Target, a C-type lectin domain-containing protein from Folsomia candida: MNYFVQVEKQKLVVKMWWQLQPLLLLGVVSFCATEDLALDSVAQGGSIKAQNYLGAWEGKRYYRAEDTQATWSESLTRCSSQGMVLADFGSTSEVAAVAGILDNFWYWTAGKLIPTFKWETTQGAVNVPVIEDDSLCVLINSAGFLHDAPCSGLAYTLCHT

Starting design, a 63-residue minibinder: EYEEYDYYDGTKMYLFEVEIDGEEYKIVILEYEDEDNKKVYEIFINKKEDGKFKLIDHVKIVE

Modelled complex:
């Protein structure tokens, strides 16, 4: 009942919260899955794996690979060396699920920008080699923001199985 | 403790952290229309346990 602190700037949040109270009160969630909880417990066994394990969603398990930041390329290798992949997201629902379990850090995902160039004068494709200095890769944070950043930058590594 | 995020496809995401009875939660809400133009709300309820948020509930409502 003390979850409303500042109302005037956040009237929309208060409105949504009150509109959702019946759902939360009725919100015995029918994931119907005490058996799935047992599987999650097994996956969270072992202190080292528990430190790196972040959670699960629809058959994927998410991990922070190592406790150090890395470039995108290094992160790609980290995931593959552990039999996983950099995280990709097939829906906004998956993004929301992952955002909910992240801490306040930025994480590399599988996203990499692959641009195409066109000649402004002719509108034709640039089909000759172009030297590129750096590329943009996709980060995610705990607020569900997906941002591009230079792939040479440092961030944590988000893997999934 | 409220954040709003608009996706290019018209999906809206709302994130807020709340304390209920001494327990910390992070609630993520999606609002969008499905392929049949029905309004959809997805609610992800995360509870903080041992310093980490854990998904404890997911509710999907189609109107």

The binder lays five strands across the target. One part of the site is a greasy helical stretch including target Val13, Met16, Trp17 and Leu20. The other includes target Trp57, the helix from Thr92 to Ile101, and Ser142 to Phe145. All structures here are models, and all effects on binding are computed from them rather than measured.

## Candidate 1

With F16T and V28W, the design is predicted to bind worse. In the incumbent, the best design so far, binder Phe16 covers target Val13 and Trp17, and binder Val28 sits against target Ala96. The variant's placement is uncertain, but threonine offers less nonpolar surface and tryptophan may crowd the helix.

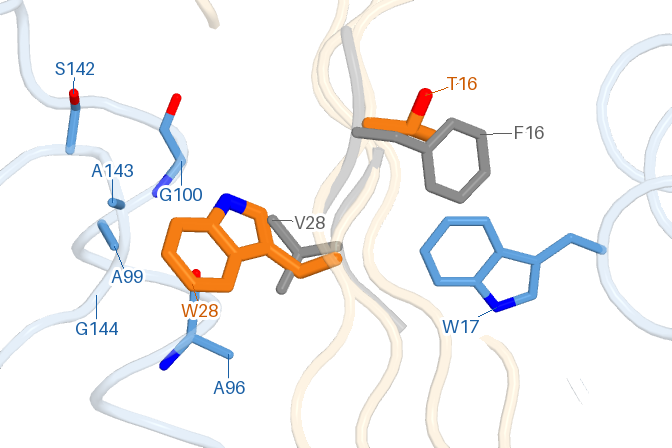
V28W and F16T near target Trp17 and Ala96, with old side chains gray, new ones orange and target residues blue. Each close-up shows one of several predicted models, with close polar atoms joined by dashes; the description keeps to bonds found in a majority of the models.

## Candidate 2

Y5F with N46I ranks lower. Binder Tyr5 lies on target Gly144 and Phe145, and binder Asn46 on target Gly100. Both mutations remove polar groups, but without a reliable model of the complex the cause stays open.

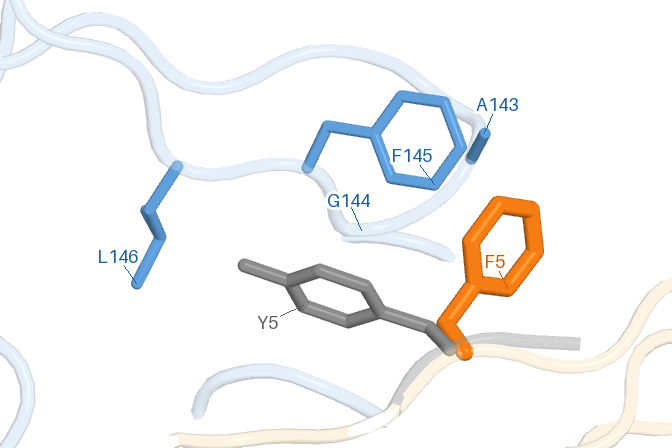
Y5F, overlaid on the earlier pose, beside target Gly144 and Phe145.

## Candidate 3

Predicted affinity falls with K26I, I29N and D57T. Binder Lys26 hydrogen-bonds to the backbone of target Ala99, Leu102 and Ser142, which an isoleucine side chain cannot do. The other mutations alter contacts with target Met16 and Val29. No dependable pose emerges, so the lysine is only a suspect.

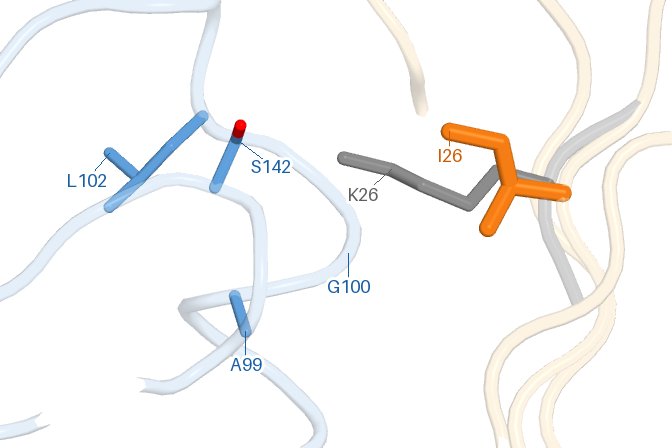
K26I, overlaid on the earlier pose, among target Ala99, Leu102 and Ser142.

## Candidate 4

F53W and H58Y give a better predicted binder. Binder Phe53 only grazes the target, whereas the larger tryptophan rests on target Ile101. Binder Tyr58 keeps the histidine's contact with target Trp57. Either ring may add nonpolar coverage, and both carry forward.

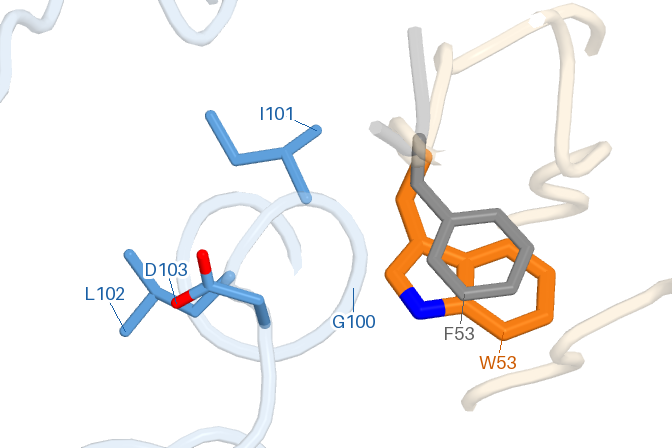
F53W beside target Gly100 and Ile101.

## Candidate 5

The combination Y2W, Y41F and Y58I ranks far lower. The original tyrosines touch target Val13, Met16 and Trp57, respectively. The variant cannot be placed reliably, though losing the ring against target Trp57 is one possible cost.

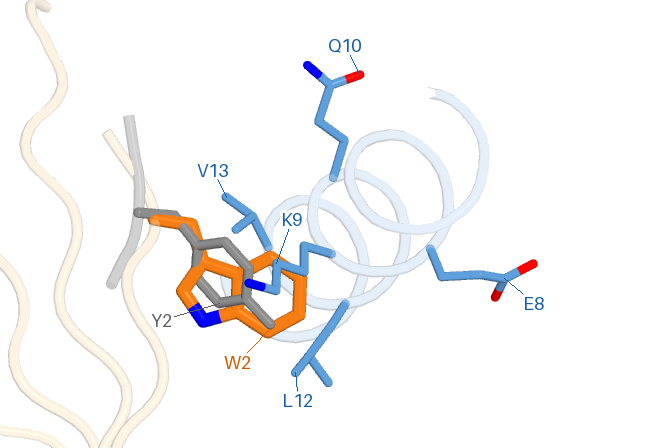
Y2W, overlaid on the earlier pose, near target Lys9 and Val13.

## Candidate 6

Predicted affinity rises with L15A and V28I, and the binder shifts. Binder Ala15 still meets target Ala143, while binder Ile28 reaches target Ala99 as well as Ala96. Trimming one side chain and lengthening the other may fit this alanine-rich surface more closely. This becomes the incumbent.

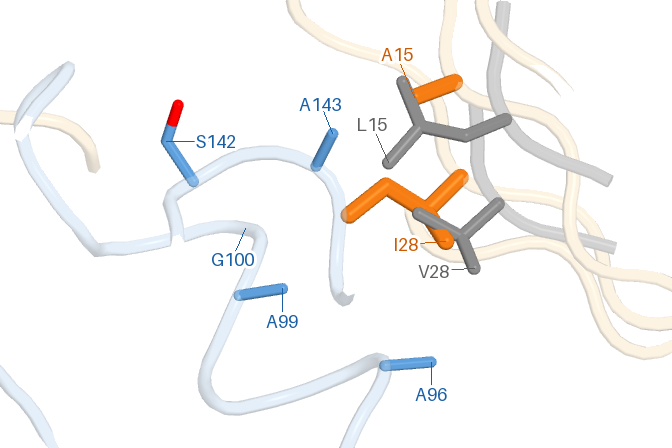
V28I and L15A near target Ala96, Ala99 and Ala143.

## Candidate 7

I28A plus I45V makes a poorer predicted binder. Binder Ala28 loses target Ala96 and Ala99, and binder Lys26 loses its bond to target Ser142. Binder position 45 has no consistent contact before or after, so the gap at 28 is the likelier cause.

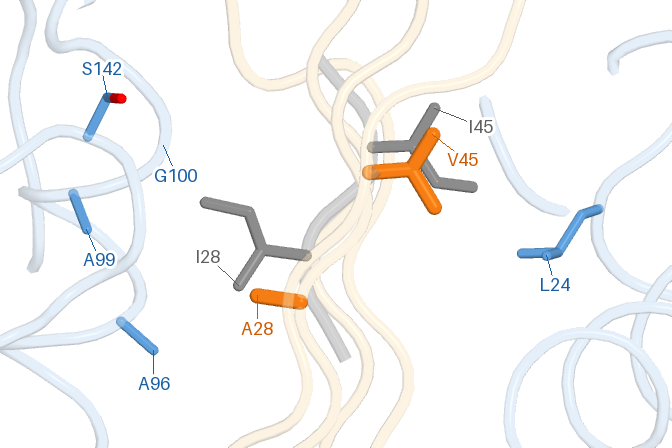
I28A and I45V with target Leu24, Ala96 and Ala99.

## Candidate 8

L30S and Y58F leave predicted affinity about level. Binder Leu30 covers target Thr92, Ser93 and Ala96, while serine only brushes this patch. Binder Phe58 stays on target Trp57, suggesting the hydroxyl is dispensable. The pose shifts and binder Met13 reaches target Thr92, perhaps compensating. The incumbent stays.

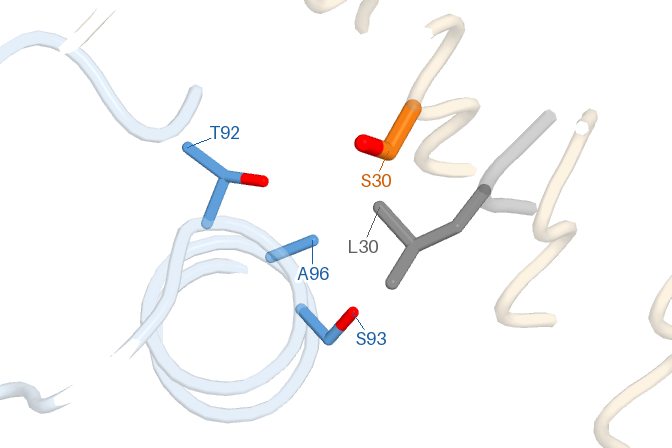
L30S facing target Thr92, Ser93 and Ala96.

## Candidate 9

With T11Y, L30F and I56H, the design is predicted to bind much worse. Binder Thr11 and Leu30 both lie against target Thr92, while binder Ile56 skims target Phe31. Two new rings may overfill the space by the helix, though the pose is too uncertain to tell.

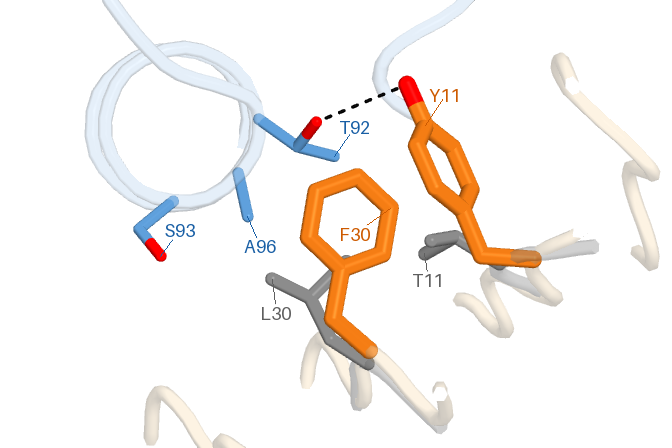
L30F and T11Y around target Thr92, Ser93 and Ala96.

## Candidate 10

Y7F, Y8D and D57A together rank higher and are kept. Binder Phe7 stays on target Thr92 but gives up the tyrosine's hydrogen bond to the backbone of target Gly144. Binder loop position 8 remains free of lasting contacts. Binder Ala57 trades the aspartate's contact with target Phe31 for a light touch on Ser30. The contacts do not explain the gain, although removing a charge beside nonpolar surface could help.

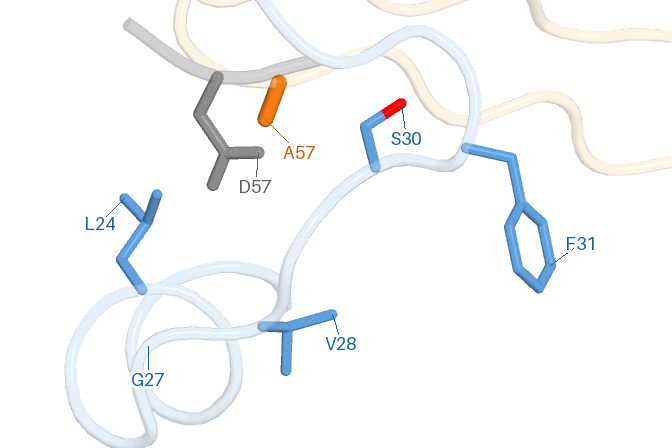
D57A near target Ser30 and Phe31.

## Candidate 11

Y14M, F16E and K26L yield a much poorer predicted binder. Binder positions 14 and 16 both let go of target Val13, and 16 also leaves target Trp17. Binder Leu26 lacks the lysine's backbone bonds and, in a different pose, just reaches target Lys49 and Gln51. Losing anchors on both parts of the site probably dislodges the binder.

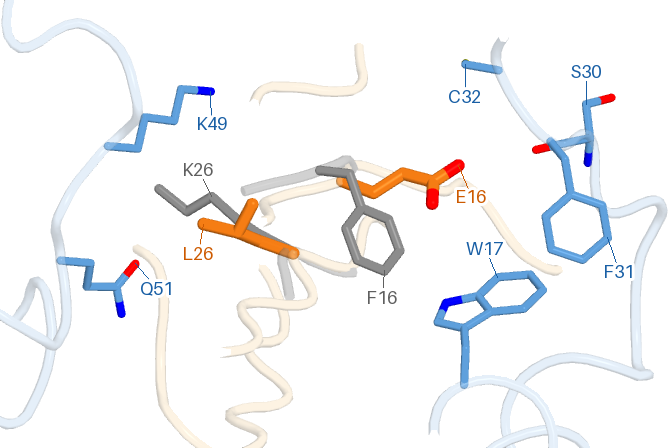
K26L and F16E, with the old binder overlaid on the new pose, shown with target Trp17, Lys49 and Gln51.

## Candidate 12

The ranking is essentially unchanged by M13I and K39T, so neither is kept here. Binder Ile13 retains the methionine's contacts with target Ala96 and Gly144 and adds Phe145. Binder position 39 makes no regular contact either way. These two nonpolar side chains appear similarly suited to position 13.

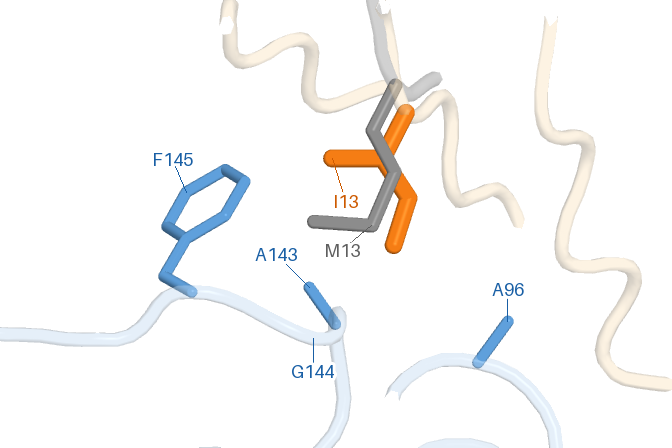
M13I among target Ala96, Gly144 and Phe145.

## Candidate 13

Predicted affinity drops with M13R and I28T. Binder Arg13 hydrogen-bonds to the backbone of target Ala143 but leaves Ala96, which binder Thr28 now scarcely reaches. As the pose shifts, binder Glu3 and Ala15 lose target Ala143. New polar contacts apparently do not repay the lost nonpolar packing.

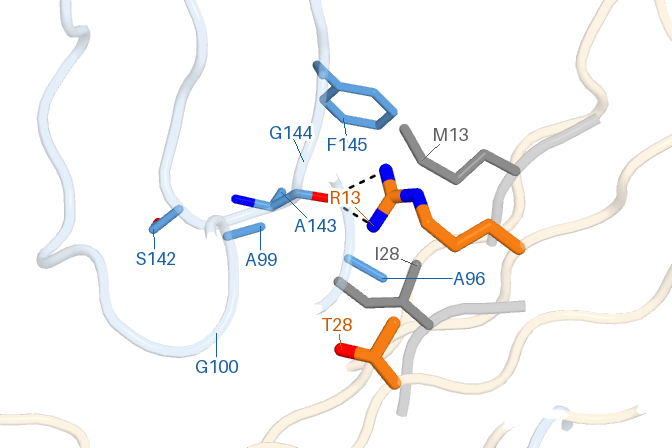
M13R and I28T near target Ala96 and Ala143.

## Candidate 14

Y25F, E42Y and N46L rank much lower. Binder Tyr25 has no persistent contact, but binder Glu42 hydrogen-bonds to target Ser93 and binder Asn46 meets target Gly100. The new pose is unreliable. Both nonpolar replacements of Asn46 have accompanied predicted losses, though neither is tested alone.

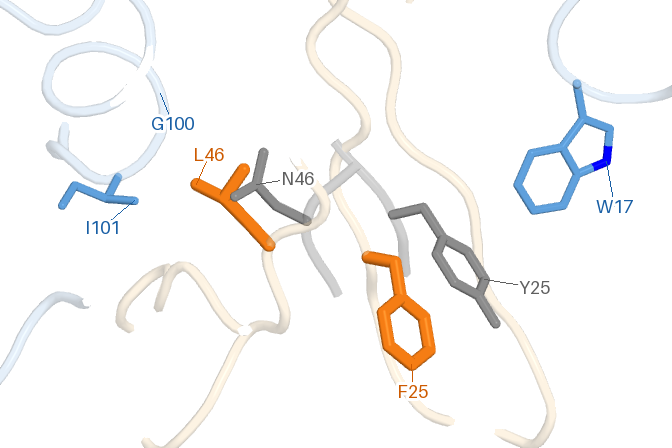
N46L and Y25F with target Trp17, Gly100 and Ile101.

## Candidate 15

With Y5G, M13I, E17R and E24K, the design is predicted to bind better. Binder Gly5 nearly releases target Phe145, which binder Ile13 now touches. Binder Arg17 gains a hydrogen bond to target Ser142, while binder Lys24 has no stable partner. Binder Phe7 also gains target Val95 and Leu146. Since M13I made little difference alongside K39T, the gain may depend on its new companions. All four carry forward.

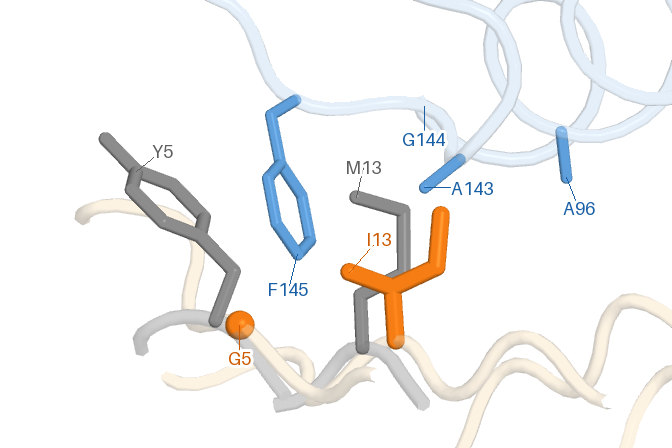
M13I and Y5G beside target Gly144 and Phe145.

## Candidate 16

Predicted affinity falls sharply with F16W and L30K. Binder Trp16 keeps the contact with target Val13. Binder Lys30 hydrogen-bonds to target Thr92 and Ser93 but loses the leucine's contact with Ala96, and binder Phe7 leaves target Leu146. Because serine was tolerated at 30, a long, charged side chain seems a likelier problem than lost packing. The bulkier tryptophan may also contribute.

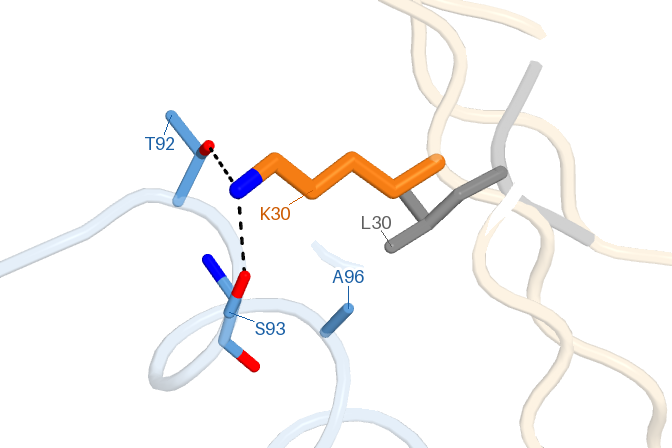
L30K against target Thr92, Ser93 and Ala96.

## What the predictions favor

Candidate 15 is the best overall, ranking far above the start with a confidently modelled interface.

Final sequence: EYEEGDFDDGTKIYAFRVEIDGEKYKIIILEYEDEDNKKVYEIFINKKEDGKWKLIAYVKIVE

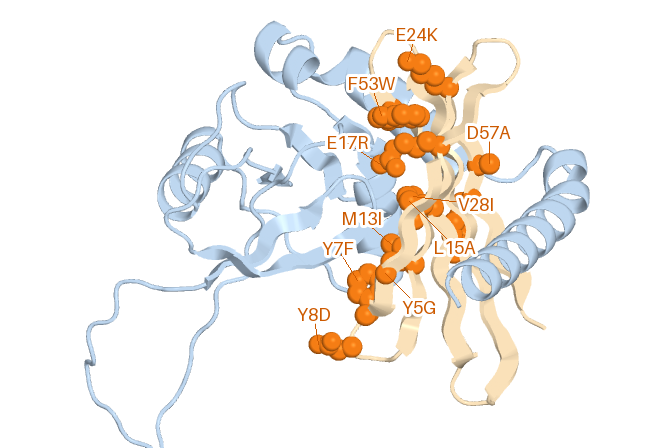
The final complex, with the target pale blue, the binder pale orange and side chains that differ from the start as orange spheres.

The predictions favor close nonpolar packing against the target's Ala96 helix and Ala143 to Phe145. That means isoleucine at binder position 28, methionine or isoleucine at 13 and a small residue at 15. Leucine fits at 30, though serine is tolerated. Around this center, binder Phe7 covers target Val95 and Leu146, Phe16 covers target Val13, and Trp53 covers target Ile101. Binder Phe44 and an aromatic ring at 58 meet target Trp57, while binder Ile29, Ile43 and Ile45 line target Met16, Leu20 and Leu24.

The favored polar residues have defined partners. Binder Lys26 bonds to the target backbone around Gly100 and Ser142, Arg17 to target Ser142 and Glu42 to target Ser93, and binder Glu4 forms a salt bridge with target Lys9.

The predictions disfavor replacing binder Lys26, Phe16 or Asn46, placing large rings at 28 or 30, shrinking 28, and introducing positive charge at 13 or 30. Every candidate combines mutations, so these preferences for single positions remain inferences.